A protein surface that mixes oily side chains with charged ones poses a double problem: a partner must cover the nonpolar parts without stripping water from charges it cannot pair. The site here is such a surface, on a TerB family tellurite resistance protein from Rhodocyclales, possibly just one domain of it. All structures and binding outcomes below come from computation, not measurement.

Target sequence: MRSYPDDSTEAVARVVSLAMLVDGGLDPAETALVARSGMIEQLGLSPDGFDRVVQDFCHDLLQCSAHWSAGRLSLSPEVVEQLLGEIHQPAQRVRLLRTMLEIVAADGRVTQAEAALLSHAMRRWGDDLEH

Starting binder, a 66-residue miniprotein: SEIESFIRRMIDIADLKYEEEGEEEGGRLLERLAKVIAAVVVEQFGLEEDKRERVEELVREYIRER

The binder meets the target with its first two helices, and this starting design is the current lead until another outranks it. Every change is to a binder residue.

## Round 1: I13 and Q44

With I13→D and Q44→W, the design is expected to be a much weaker binder. In the current lead, I13 on helix 1 rests against the target's L97, R98, L101 and M122, while Q44 on helix 2 hydrogen-bonds to target S119 and touches R123. The variant cannot be placed reliably. Aspartate may bring charge into a largely oily patch, and tryptophan cannot reproduce glutamine's amide. Neither change is kept.

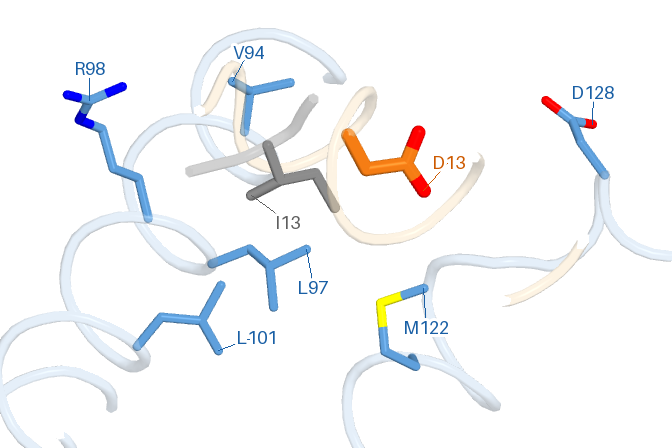
I13→D near target L97, R98, L101 and M122, with the old side chain gray, the new one orange and target residues blue. These views use one predicted model apiece and draw its polar contacts as dashes; the discussion ignores those that don't recur across predictions.

## Round 2: I13 and V36

The predicted effect of I13→F with V36→I is strongly negative. V36, on helix 2, normally nestles among the target's V104, A105 and V110, but now the binding mode is uncertain. Both changes preserve nonpolar character while adding bulk, which suggests that shape matters in at least one spot. The current lead stays.

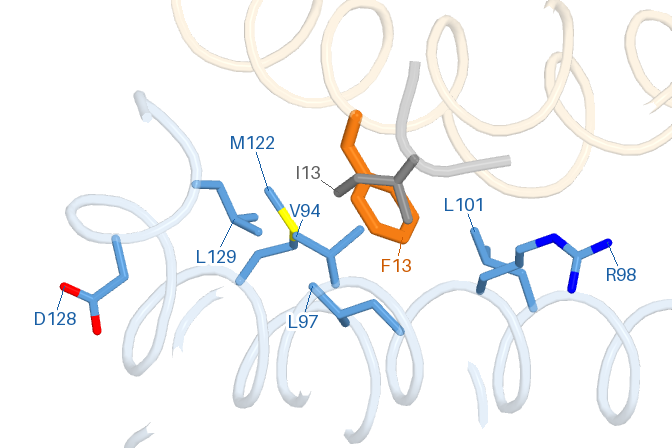
I13→F with target L97, R98, L101 and M122.

## Round 3: R9 and V36

R9→T with V36→W is predicted to be very harmful, and is discarded. R9, on helix 1, hydrogen-bonds to the backbone of target G126, probably beyond threonine's reach. Tryptophan must fit an indole ring where valine sat. With no dependable model of the complex, crowding is only a plausible explanation.

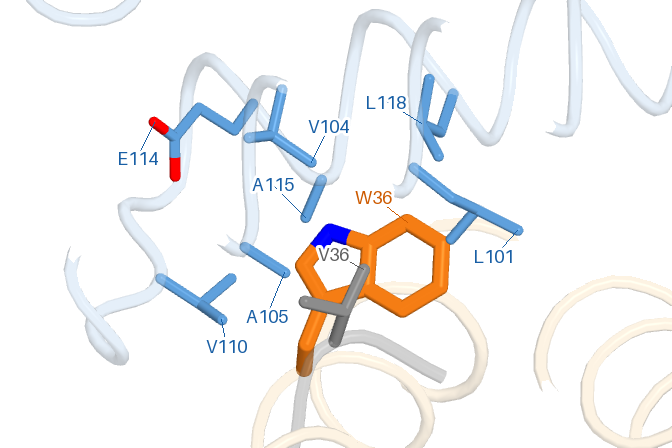
V36→W with target V104, A105 and V110.

## Round 4: R9 and R32

Together, R9→L and R32→K are predicted to be harmless, though no improvement. L9 trades the hydrogen bond to target G126 for contact with M122 and E130. On helix 2, K32 keeps arginine's contact with target A105 but loses G108. The G126 bond thus looks replaceable, which shifts suspicion in round 3 toward V36→W. The current lead is retained.

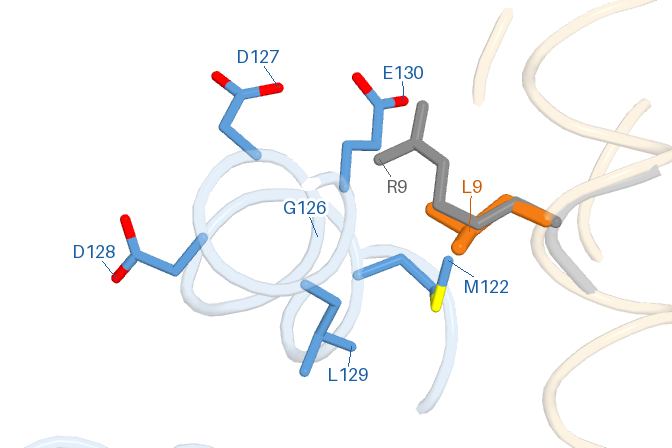
R9→L with target M122, G126 and E130.

## Round 5: R32, E43 and Q44

R32→M, E43→D and Q44→M give what is expected to be a far weaker binder. E43, on helix 2, ordinarily lies along the target's A115, A116 and S119, and aspartate pulls its charge closer to the binder's backbone. The methionines remove the charge at 32 and the amide at 44. The variant has no trustworthy placement, so the cause is unresolved, and all three are dropped.

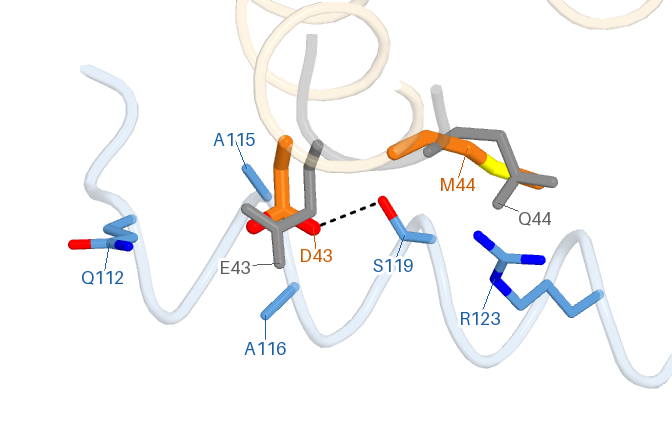
E43→D and Q44→M with target A115, A116, S119 and R123.

## Round 6: I13 and R32

For I13→E with R32→Y, the predicted effect is sharply negative. The complex is too uncertain to show new contacts. Glutamate might in principle pair with target R98, but it would also put a carboxylate beside L97 and L101. Tyrosine replaces a flexible cation with a rigid ring near target A105. Both are set aside.

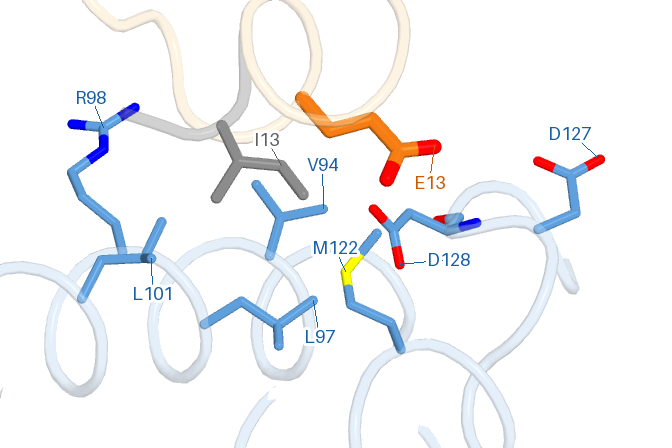
I13→E, laid onto the earlier design's pose, with target L97, R98, L101 and M122.

## Round 7: I13 and A39

I13→W and A39→I are predicted to be severely harmful as a pair. A39, on helix 2, meets target V110 with only a methyl group. Both replacements are considerably larger and may hold the helices off the surface, although no credible arrangement emerges to confirm this. The current lead stands.

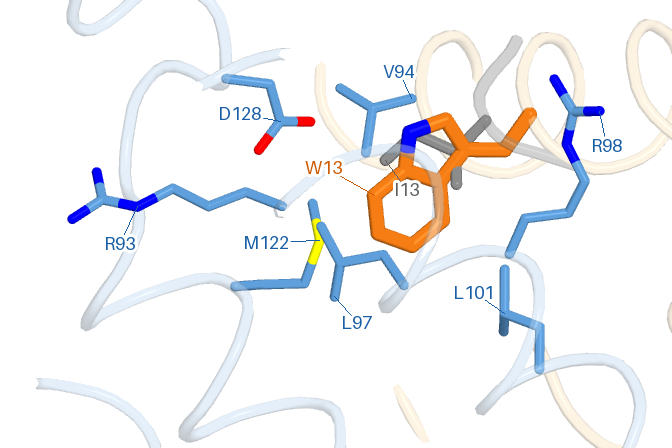
I13→W, laid onto the earlier design's pose, with target L97, R98, L101 and M122.

## Round 8: I13 and V40

A much weaker binder is expected from I13→Q with V40→Y, and neither is adopted. V40, on helix 2, sits against the target's L118 and S119, where tyrosine may lack room. The variant finds no convincing binding mode. Acidic, aromatic and neutral polar replacements of I13 have now fared alike, suggesting a preference for a compact aliphatic group, though each came with another change.

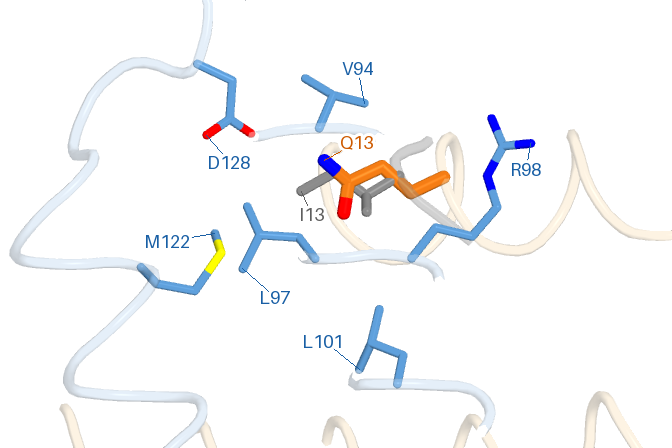
I13→Q, laid onto the earlier design's pose, with target L97, R98, L101 and M122.

## Round 9: E2 and E43

E2→P with E43→H is predicted to be helpful. Position 2, at the start of helix 1, has no lasting target contact in either form. H43 keeps contact with the target's A115 and A116 while giving up S119. A mostly neutral ring may suit those alanines better than a carboxylate, and proline is often tolerated in a helix's first turn, but their contributions cannot be separated. This variant becomes the current lead.

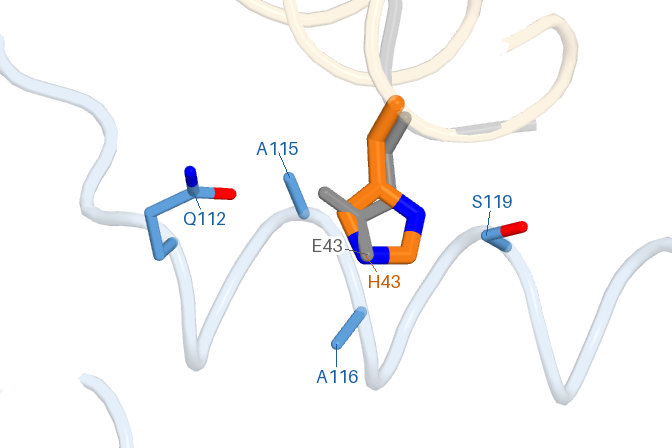
E43→H with target A115, A116 and S119.

## Round 10: F6 and E49

With F6→Y and E49→I, the design is expected to be a stronger binder. On helix 1, Y6 leans on target M122 as phenylalanine did. On helix 3, I49 grazes target Q112, where glutamate made no steady contact. The binder's unchanged R52 also gains a hydrogen bond to the backbone of target V110, so the benefit may be indirect, through helix 3 settling against that loop. Both changes are carried forward.

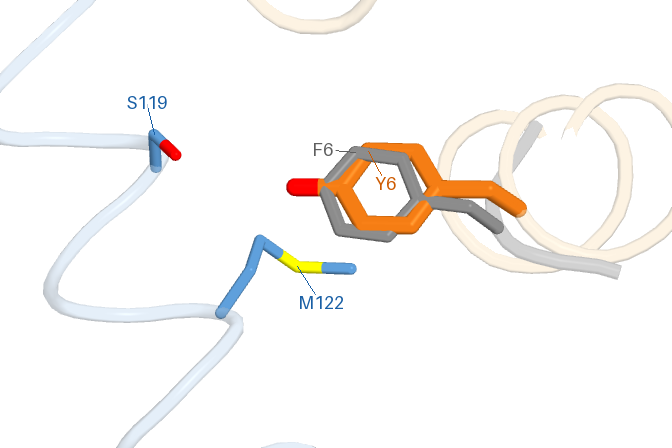
F6→Y with target S119 and M122.

## Round 11: I63 and R66

The predicted effect of I63→V and R66→N is neutral. Position 63 on helix 3 and position 66 at the tail have no persistent target contact before or after, which probably explains the indifference. Elsewhere, the binder's R9 gains contact with target M122, and I13 loses it with target R98. The current lead remains.

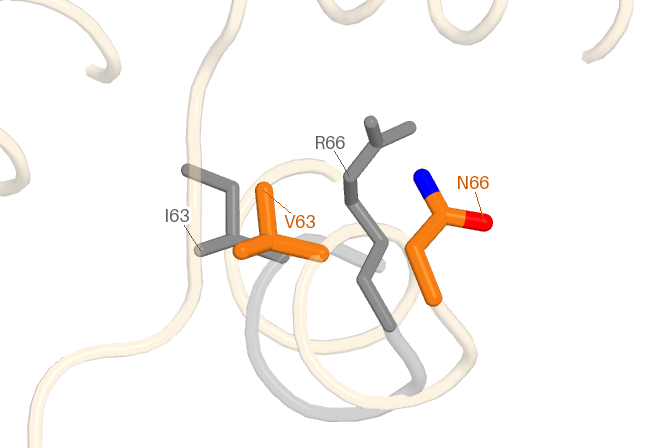
I63→V and R66→N, with no target residue close enough to be drawn.

## Round 12: R32 and A39

R32→K with A39→G is predicted to be harmful. K32 exchanges contact with target A105 for contact with G108 and a hydrogen bond to the A106 backbone. The binder's K17 gains a salt bridge to target E102, and V40 reaches target A115. G39, however, only skims the target's V110 and A115. Since lysine 32 was tolerated in round 4, glycine is the likelier cause: it removes the methyl against V110 and tends to loosen helices. Neither change is kept.

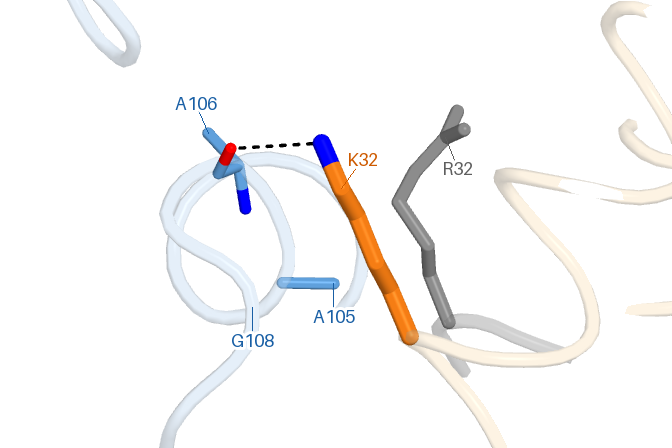
R32→K with target A105, A106 and G108.

## Round 13: R9, L29 and R54

The predicted effect of R9→I, L29→R and R54→E is positive. R9 had come to make only glancing contact with the target's M122 and G126, whereas I9 lies against E130. On helix 2, R29 forms a salt bridge with target E102, where leucine had no steady partner. Position 54 on helix 3 stays out of contact. The new charge pair is a plausible source of the gain, but is not tested alone. All three enter the current lead.

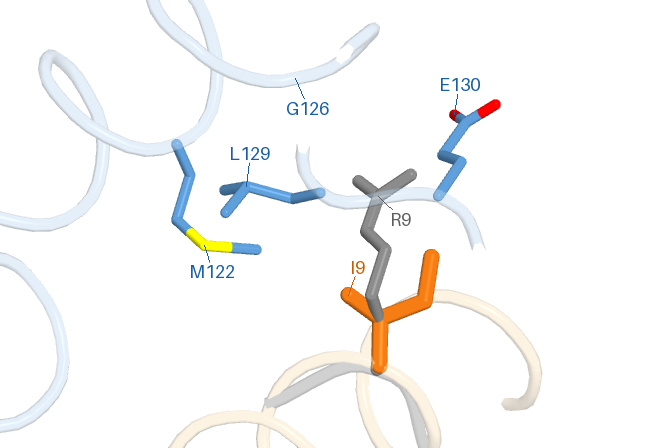
R9→I with target M122, G126, L129 and E130.

## Round 14: A39 and V40

A39→I with V40→W is expected to make a far weaker binder, and is rejected. The original residues meet the target's V110, L118 and S119, while the enlarged pair leaves the complex poorly defined. As in rounds 7 and 8, this stretch of helix 2 appears to lie too close to the target for extra bulk.

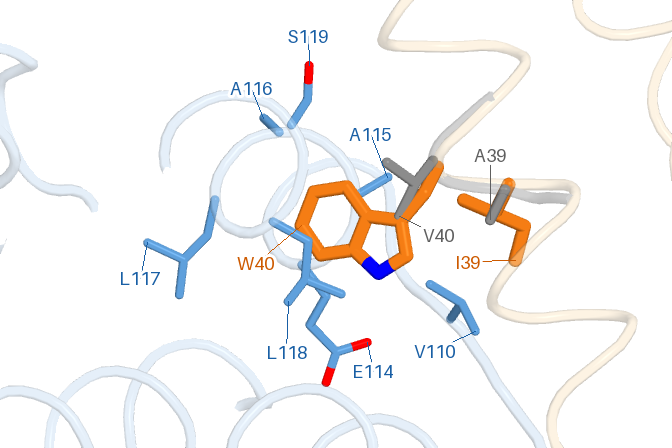
V40→W and A39→I, laid onto the earlier design's pose, with target V110, L118 and S119.

## Round 15: A14 and R52

A14→R with R52→Q is predicted to be very harmful. On helix 1, A14 merely brushes the target's R98 and L101, while R14 presses against L101 and E102 and forms a salt bridge with the latter. The binder's R32 also gains contact with target G108 and a hydrogen bond to the A105 backbone. Yet Q52 loses the bond to target V110, and the binder's L33 parts from target L101. These losses may outweigh the gains, or R14 may compete with R29 for the same carboxylate. The current lead holds.

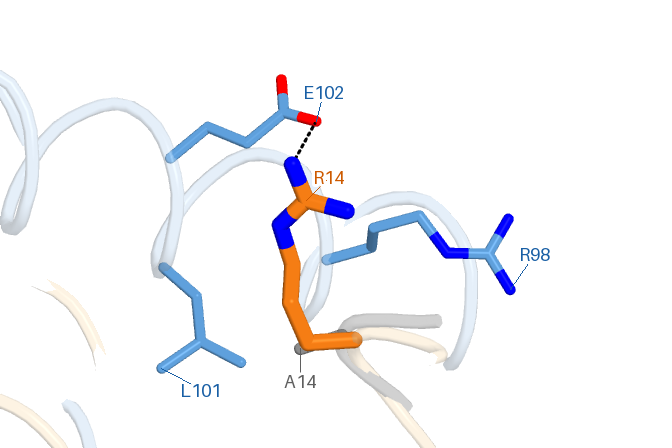
A14→R with target R98, L101 and E102.

## Round 16: D15, R29 and V36

For D15→Y, R29→Y and V36→W, the predicted effect is strongly negative. D15, in a binder loop, has only faint contact with target R98. Tyrosine 29 cannot form the salt bridge to target E102, and tryptophan 36 may again crowd the target's V104, A105 and V110. No reliable complex is obtained to distinguish these causes, and the changes are dropped.

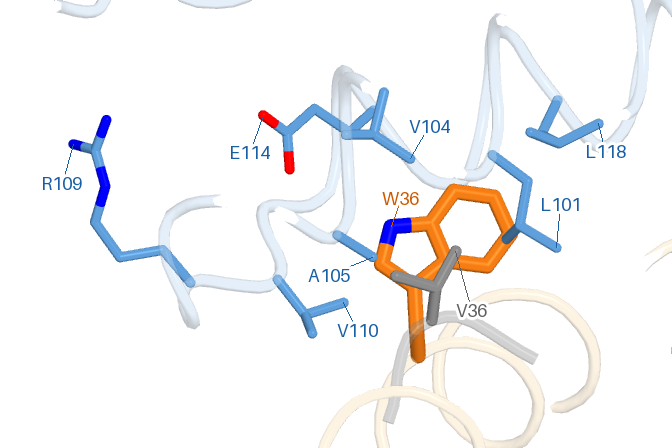
V36→W with target V104, A105 and V110.

## What the target asks of a binder

The best design is that of round 13, carrying E2→P, F6→Y, R9→I, L29→R, E43→H, E49→I and R54→E. It is expected to be a much stronger binder than the starting design, and its interface is modelled with confidence.

Final sequence: SPIESYIRIMIDIADLKYEEEGEEEGGRRLERLAKVIAAVVVHQFGLEIDKREEVEELVREYIRER

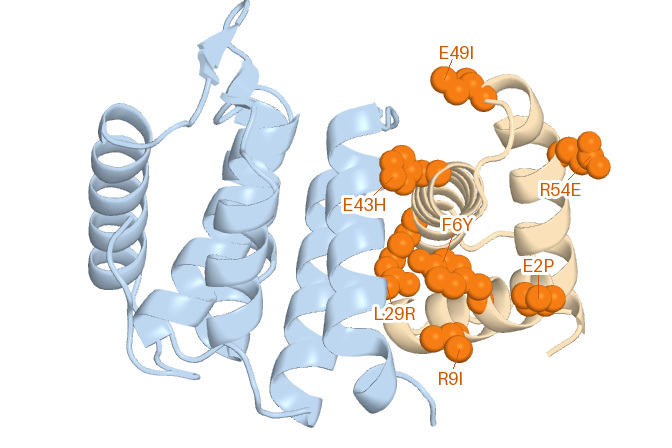
The whole final complex, with the target pale blue, the binder pale orange and side chains that differ from the start as orange spheres.

The predictions favor a close-fitting nonpolar core. On the binder's helix 1, aromatic Y6 and flexible M10 cover target M122, and aliphatic I13 meets L97, R98, M122 and L129. On helix 2, L33 covers target L101, while small V36, A39 and V40 fit against the surface formed by V104, A105, V110 and L118.

Around that core, they favor binder R29 paired with target E102, Q44 hydrogen-bonded to target S119 and R123, and R52 bonded to the target's V110 backbone. They also support a long, basic side chain at 32, histidine at 43 beside the target's alanines, and an aliphatic group at 9.

Because changes always came in combination, single-position preferences remain inferences. The predictions argue against polar or aromatic groups at 13, added bulk at 36, 39 or 40, glycine at 39, and new salt bridges gained at the expense of existing contacts.